# Editing a nanobody against PhnA

The surface that this nanobody came to cover on the putative alkylphosphonate utilization operon protein PhnA consisted mostly of loops, with a small contribution from strands.

Target sequence: MEWAKSGMVDENAPKHVDSNGVELQHGDSVVLIKDLNVKGATFTAKRGTPVRNIRLVHDNHEQIEGKINGQSIVILTQYVKK

Starting nanobody: EVQLVESGGGVVQPGGSLRLSCAASGFTISSYIMYWYRQAAGIERELIATIDSDGFIVYVDSVKGRFTISRDNSENTMYLQMNSLRAEDTGLYYCARPRSRYSSYKYWGQGTLVTVSS

This is the structural model for those sequences.
Amino acid sequence: MEWAKSGMVDENAPKHVDSNGVELQHGDSVVLIKDLNVKGATFTAKRGTPVRNIRLVHDNHEQIEGKINGQSIVILTQYVKK
Amino acid sequence: EVQLVESGGGVVQPGGSLRLSCAASGFTISSYIMYWYRQAAGIERELIATIDSDGFIVYVDSVKGRFTISRDNSENTMYLQMNSLRAEDTGLYYCARPRSRYSSYKYWGQGTLVTVSS
């Protein structure tokens, strides 16, 4: 966990929020709200697929990383709900 | 050059409506995920709605049912219809496009001011 270098400006710092505006944290579980075609893979991650133990992409408040079908993928936070 | 120009802001009473426009140039608006943000004085810019290249639309809970995002590809313009406005909707409204597919950096418009007051 990065110490609060960004916390000293957190009143103005962007946060990772899900499709409903709910703040996301490392380790959260989310659910896909849209079918996602996984780049470089032969499958579509279906709406309703749970994604557990997510990682926040530090330098991009619109992105999380999670594992689906054993593959780590980057997911836009607008496509998930907690 | 990529440009975004918001318009349609103004002063309105609670319960009123406004329609914001985001005129895009330098790119095809339907080829990108597009964002509406708002920012009240002294607080962080808040994402409120998105529309992606597939036409998939997301709203945050605070505006769901009251705001409608749309676009007109022939005019290269995105819209935000805001109904049932409340005092807490007051702020500067921005549209945005990501600079590239996986970047948090965006092209921003200048913003258009919405004031909801009685």

The site included target loop residues N12, S19 to G21, I33, K34, K39, D59 to E62, Q78 and Y79, along with strand residues Q63 and L76. Below, target residues are always labelled as such, and all others belong to the binder. Numbering runs sequentially along each chain and follows no antibody scheme.

All structures and effects on binding were computed, and none was measured. Each candidate was built on the running best, initially the starting nanobody, and compared with it.

## 1. Candidate D54Q+S104N+K106Y

These edits removed a negative charge from CDR2, and in CDR3 lengthened a serine and replaced a lysine with an aromatic ring. The old residues had no assignable contacts, because the starting nanobody could not be placed reliably on the target.

The bottom line was poorer predicted binding. The candidate's placement was also uncertain, leaving no structural explanation, and it was dropped.

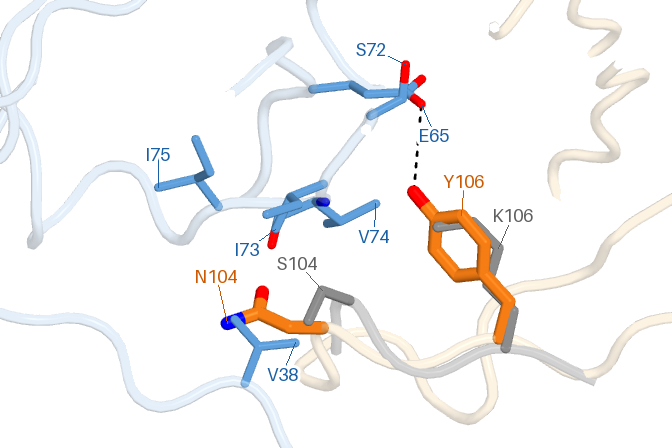
S104N and K106Y are shown near target V38, E65 and S72 to I75, with the old binder laid onto the new pose, old side chains gray, new ones orange and target residues blue. These views use one predicted model apiece and draw its polar contacts as dashes; only those that persist from model to model count as bonds in the text.

## 2. Candidate Y102T+K106A

Two large CDR3 side chains, neither with a known partner, became smaller.

By the model's reckoning, this variant was a weaker binder than the running best. It too lacked a dependable pose. Both candidates so far had removed K106, but neither tested that loss alone.

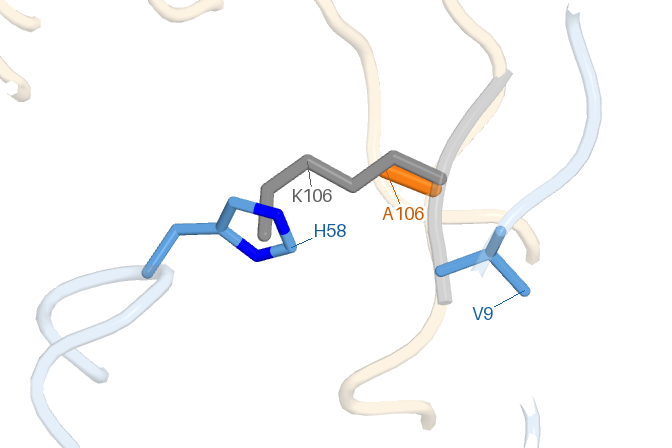
K106A is shown near target V9 and H58, with the old binder laid onto the new pose.

## 3. Candidate S100I+R101E

This pair added a branched hydrophobic side chain to CDR3 and reversed the neighboring charge. What S100 and R101 touched was unknown.

Checked in silico, it looked like a downgrade. No trustworthy complex emerged to explain why, and the starting nanobody remained the running best.

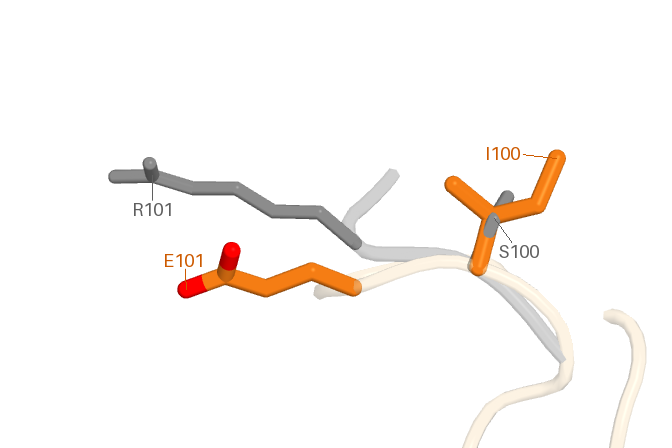
S100I and R101E are shown with the old binder laid onto the new pose and no target residue close enough to draw.

## 4. Candidate P98R+Y102K

Two positive charges entered CDR3, replacing a proline and a tyrosine whose contacts were undefined.

This form was predicted to grip the target far more tightly, and it became the running best. A definite pose appeared, in which R98 grazed target E62 and L76 while K102 made a backbone hydrogen bond to target N60. Positive charge may have suited the acidic loop carrying target D59 and E62, and losing proline may have let CDR3 change shape. Neither edit could be credited alone.

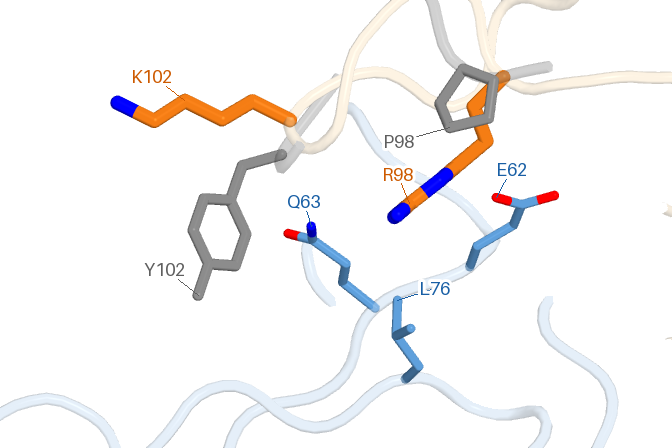
P98R and Y102K are shown with target E62, Q63 and L76.

## 5. Candidate T50Y+R101H+K106Y

In the running best, T50 in CDR2 lay against target Q78 and hydrogen-bonded to it. In CDR3, R101 sat near the similarly charged target K39, and K106 formed a salt bridge with target E62.

With these edits, the modelled hold loosened greatly, and the binder no longer had a reliable placement. Tyrosine may have been too bulky at position 50, and at 106 it could not replace the charge. The effect of R101H could not be separated from these.

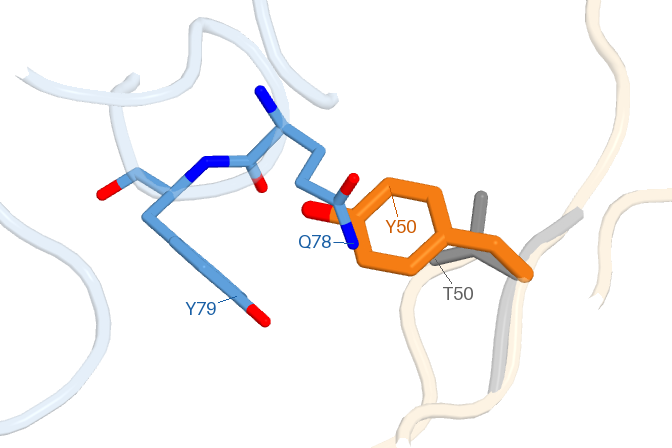
T50Y is shown beside target Q78 and Y79, with the variant laid onto the earlier pose.

## 6. Candidate I29F+R101E

I29 in CDR1, which had no consistent target contact, became aromatic. R101, near target K39, became negative.

The net result was poorer predicted binding. E101 only brushed target Q63, while Y37 lost a hydrogen bond to target E62 and V60 lost its packing against target N20. Removing a repulsion should help in principle, so the larger F29 may have disturbed the loops, though this pair could not establish that.

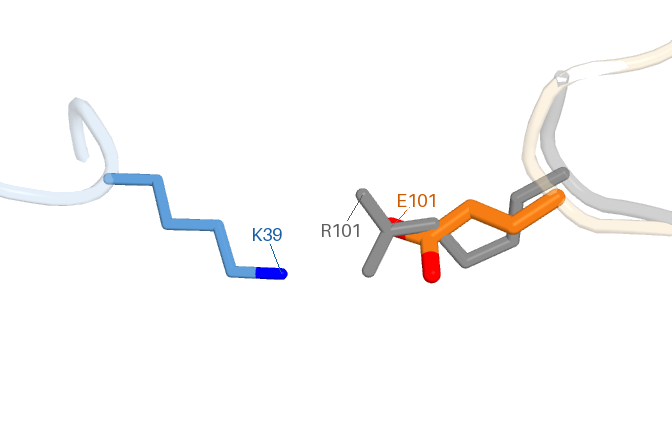
R101E is shown near target K39, with the old binder laid onto the new pose.

## 7. Candidate R98S+S103N+S104G

All three edits fell in CDR3. R98 had lightly touched target E62 and L76, and S103 had skimmed target N60 and E62. S104 had nestled against target N60, H61 and E62, with a hydrogen bond to the histidine.

The model rated this variant a much weaker binder than the running best and could not settle on a pose. Glycine removes the serine side chain and makes a backbone more flexible, which plausibly undermined this patch. Losing the charge of R98 may also have mattered.

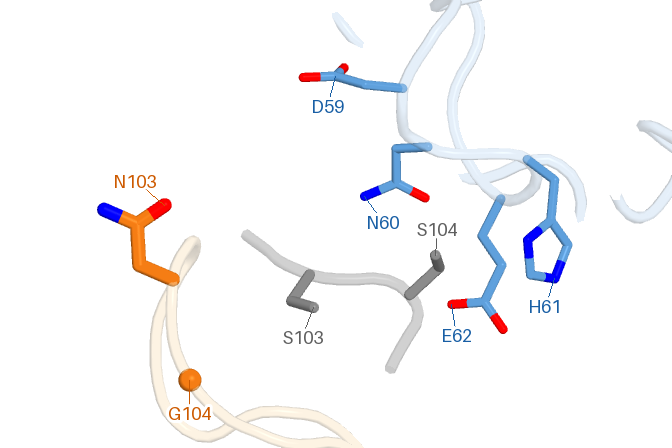
S103N and S104G are shown by target D59 to E62, with the variant laid onto the earlier pose.

## 8. Candidate Y105D

A small acidic residue replaced a CDR3 tyrosine that had no lasting contact with the target.

In silico, this looked like a major downgrade. D105 found no steady partner either, but the pose moved, V60 came away from target N20, and S104 lost its hydrogen bond to target H61. The ring may have supported the shape of CDR3, or the new charge may have been unwelcome near the target's acidic loop. A residue can matter without touching the target.

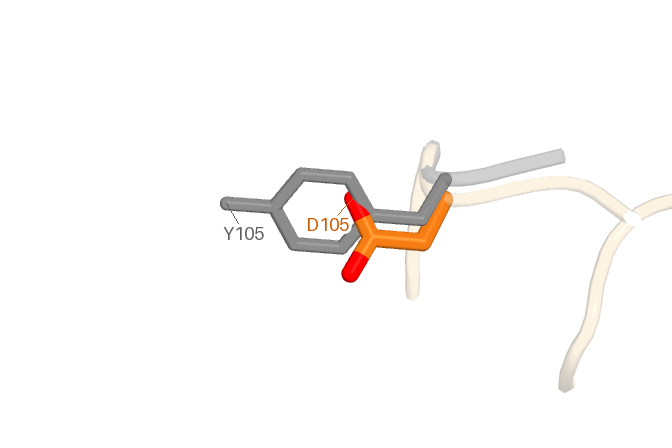
Y105D is shown with no target residue near enough to draw.

## 9. Candidate I33Q

The binder's I33, in CDR1, made only glancing contact with target L76, Q78 and Y79. The edit substituted a polar, more flexible side chain.

The I33Q form was predicted to grip far less tightly, and its position on the target became uncertain. Because this edit came alone, the loss belonged to position 33. A compact hydrophobic side chain probably suited the nearby leucine and tyrosine of the target, or helped organize the binder's own surface.

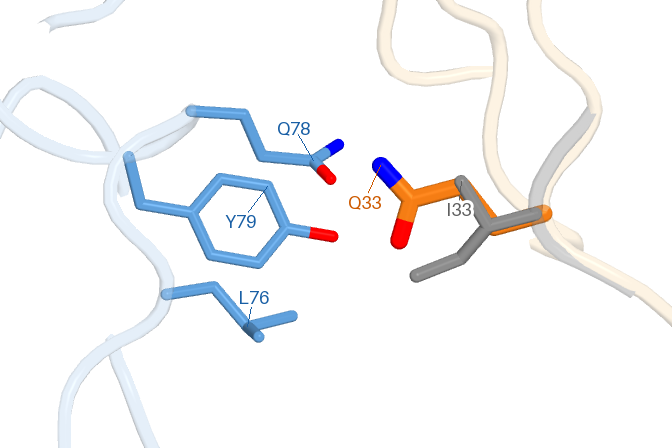
I33Q is shown near target L76, Q78 and Y79, with the variant laid onto the earlier pose.

## 10. Candidate S31E+S53E+R101E

Each CDR received a glutamate. S31 and S53 had no regular target partners, while R101 was still close to the positive target K39.

With this trio, the computed hold tightened, and all three edits were carried forward. E31 and E53 made no steady contacts, and E101 just reached target Q63. Relief of repulsion from target K39 was one plausible contribution, and longer-range attraction to target lysines was another. However, R101E had also appeared in two losing candidates, so its value was unproven or depended on accompanying edits.

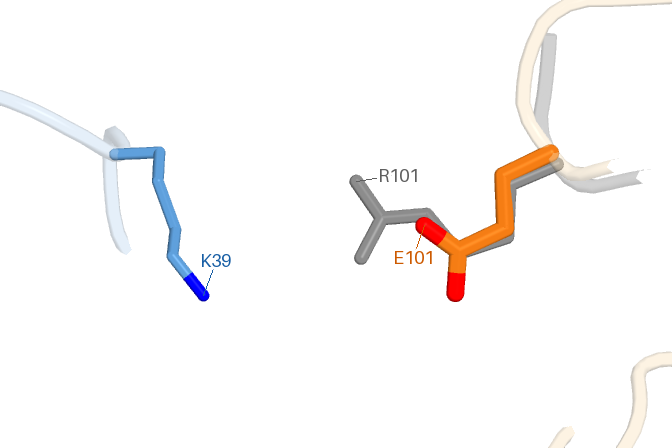
R101E is shown with target K39.

## 11. Candidate E31D+K102Y

E31, which lacked a stable contact, was shortened. K102, with its backbone hydrogen bond to target N60, reverted to tyrosine.

The bottom line was a fall in predicted binding, so the running best stood. Y102 kept the hydrogen bond, as a backbone interaction need not depend on the side chain. The contacts did not explain the loss, although less positive charge near the target's acidic loop might have contributed.

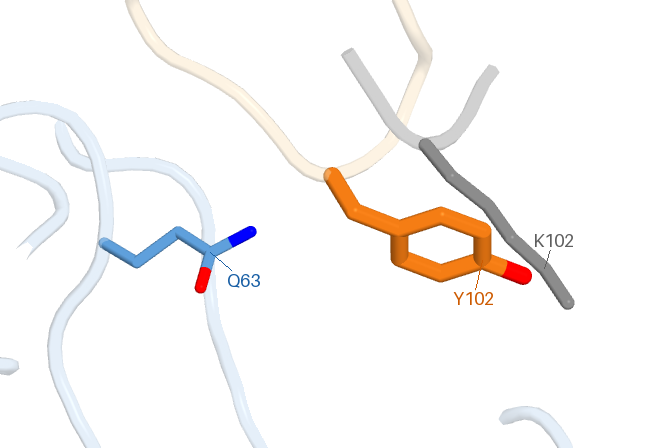
K102Y is shown with target Q63.

## 12. Candidate V58T

V58 in CDR2 rested against target S19. Threonine has nearly the same shape, with a hydroxyl in place of one methyl group.

By the model's reckoning, V58T was a stronger binder, and it became the running best. T58 still lay against target S19, and the binder's I33 now packed against target Q78. A hydroxyl probably suited this polar neighborhood better, though no new hydrogen bond was seen.

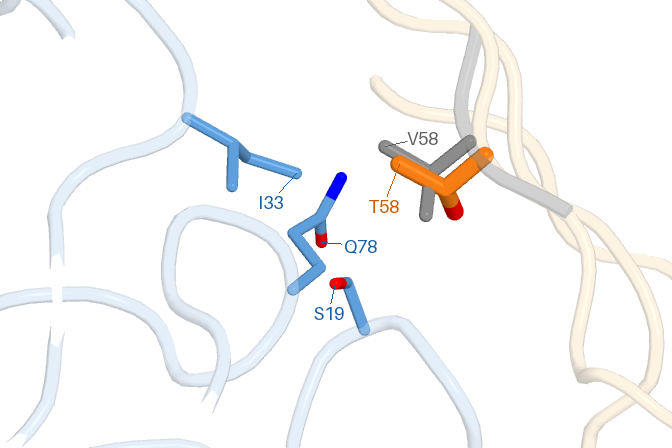
V58T is shown with target residues S19, I33 and Q78.

## 13. Candidate E53D+T58V+K102Y

This candidate shortened E53, which had no persistent contact. It also reverted T58, beside target S19, and K102, whose backbone hydrogen bond went to target N60.

The computational check pointed to a large downgrade. V58 and Y102 retained those contacts, D53 made none, and S104 even regained packing and a hydrogen bond with target H61. Added contacts therefore did not guarantee better predicted binding. Undoing the favorable threonine probably accounted for part of the loss.

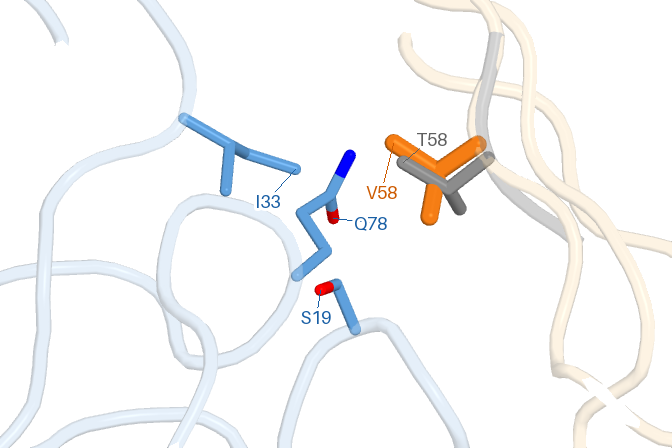
T58V is shown with target residues S19, I33 and Q78.

## 14. Candidate D52Q+E101S

Two acidic residues became neutral. D52 in CDR2 had formed a salt bridge with target K34 and a hydrogen bond to target Y79, whereas E101 had only grazed target K39 and Q63.

This form was expected to grip much less tightly, and no dependable pose remained. D52Q was the likelier cause, since glutamine is longer than aspartate and cannot form a salt bridge, but it was not tested alone.

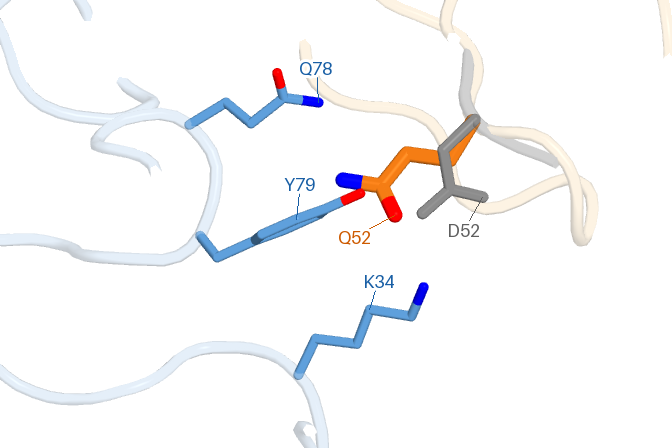
D52Q is shown near target K34, Q78 and Y79, with the variant laid onto the earlier pose.

## 15. Candidate T58V+K102Y

The two reversions returned, this time with E53 intact. T58 had leaned on target S19, and K102 had made its backbone hydrogen bond to target N60.

With this pair, the predicted hold loosened sharply. V58 stayed against target S19, but Y102 made only faint contact with target K39, N60 and Q63. E53D was thus unnecessary for a large loss. Together with candidate 11, this suggested a preference for lysine at 102, although that position was never edited alone.

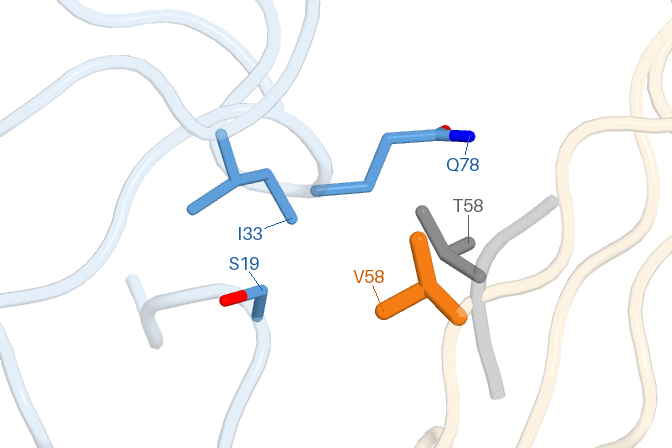
T58V is shown alongside target residues S19, I33 and Q78.

## 16. Candidate Y59L

Leucine replaced a CDR2 tyrosine that lightly touched target S19 and N20.

On balance, predicted binding was about the same, and the running best was retained. L59 brushed the same residues, suggesting that neither the aromatic ring nor its hydroxyl was essential there.

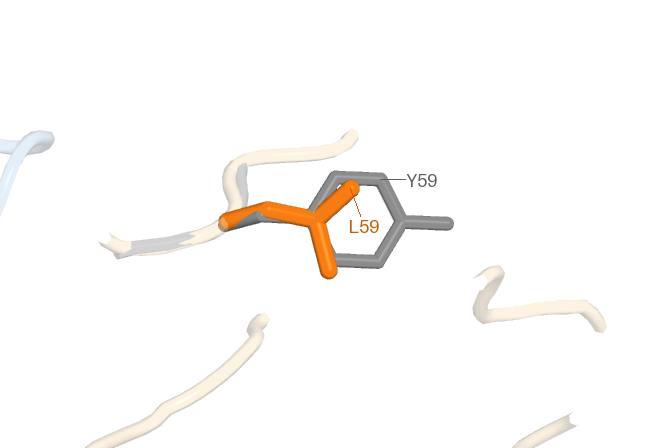
Y59L is shown with no target residue close enough to draw.

## 17. Candidate I33R+K106Q

The binder's I33, packed against target Q78, became a long, positively charged residue. K106, the salt-bridge partner of target E62, became neutral.

The model judged this variant a far weaker binder than the running best. R33 lay against target L76, and Q106 kept only a hydrogen bond to target E62. Y35 gained packing and a hydrogen bond with target E62, and E44 met target K15. Meanwhile, K102 lost its bond to target N60 and S104 lost its packing on target E62. The new contacts apparently could not compensate for the disrupted CDR3 interactions and the missing isoleucine.

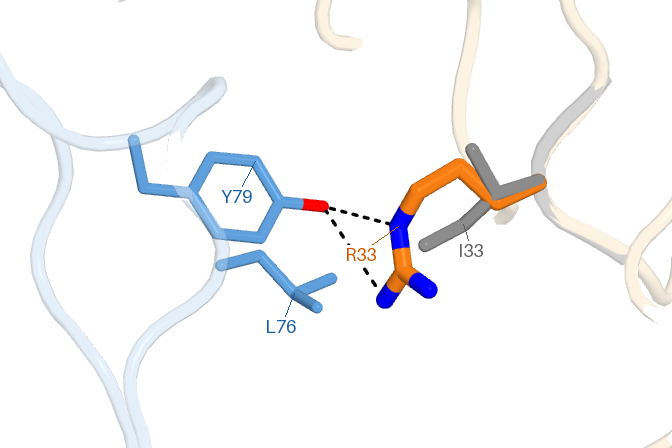
I33R is shown near target L76 and Y79, with the old binder laid onto the new pose.

## The final design and what the predictions favor

The overall best was candidate 12, carrying S31E+S53E+V58T+P98R+R101E+Y102K. It had a confidently modelled interface and was predicted to bind far better than the starting nanobody.

Final sequence: EVQLVESGGGVVQPGGSLRLSCAASGFTISEYIMYWYRQAAGIERELIATIDEDGFITYVDSVKGRFTISRDNSENTMYLQMNSLRAEDTGLYYCARRRSEKSSYKYWGQGTLVTVSS

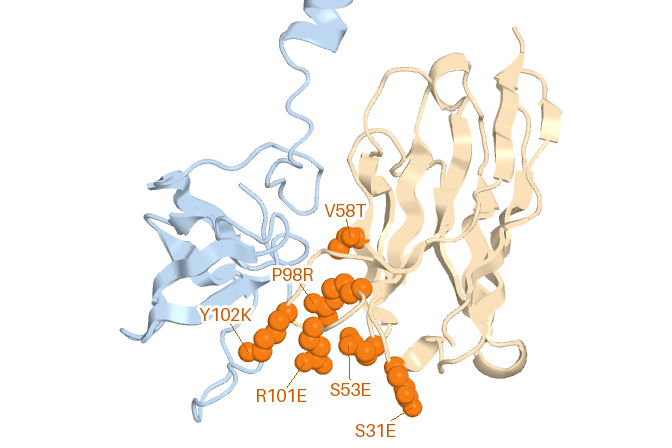
The whole final complex is shown with the target pale blue, the binder pale orange and the side chains that differ from the start as orange spheres.

The predictions favored charges matched to each local patch. Target K34 was met by acidic D52 and D54, with D52 also hydrogen-bonding to target Y79 and aromatic F56 covering target residues I33, K34 and Y79. The target's acidic loop appeared to prefer positive and small polar partners: K106 formed a salt bridge with target E62, S104 packed against that same glutamate, and K102 made a backbone hydrogen bond to target N60. Arginine at 98 and glutamates at 31, 53 and 101 were favored only as parts of combinations.

Compact side chains suited target Q78, where the binder's hydrophobic I33 supplied packing and T50 a hydrogen bond. Beside target S19, threonine was preferred to valine at 58, while position 59 tolerated leucine. The framework contributed too, although these positions went untested: V60 rested on target N20 and G21, D61 made a backbone-to-backbone hydrogen bond with target N20, and K64 also hydrogen-bonded to that asparagine.

The predictions argued most directly against glutamine at 33 and aspartate at 105. Less directly, through combined edits, they disfavored arginine at 33, bulk at 50, tyrosine at 102, glycine at 104, and removing the charge of D52 or K106.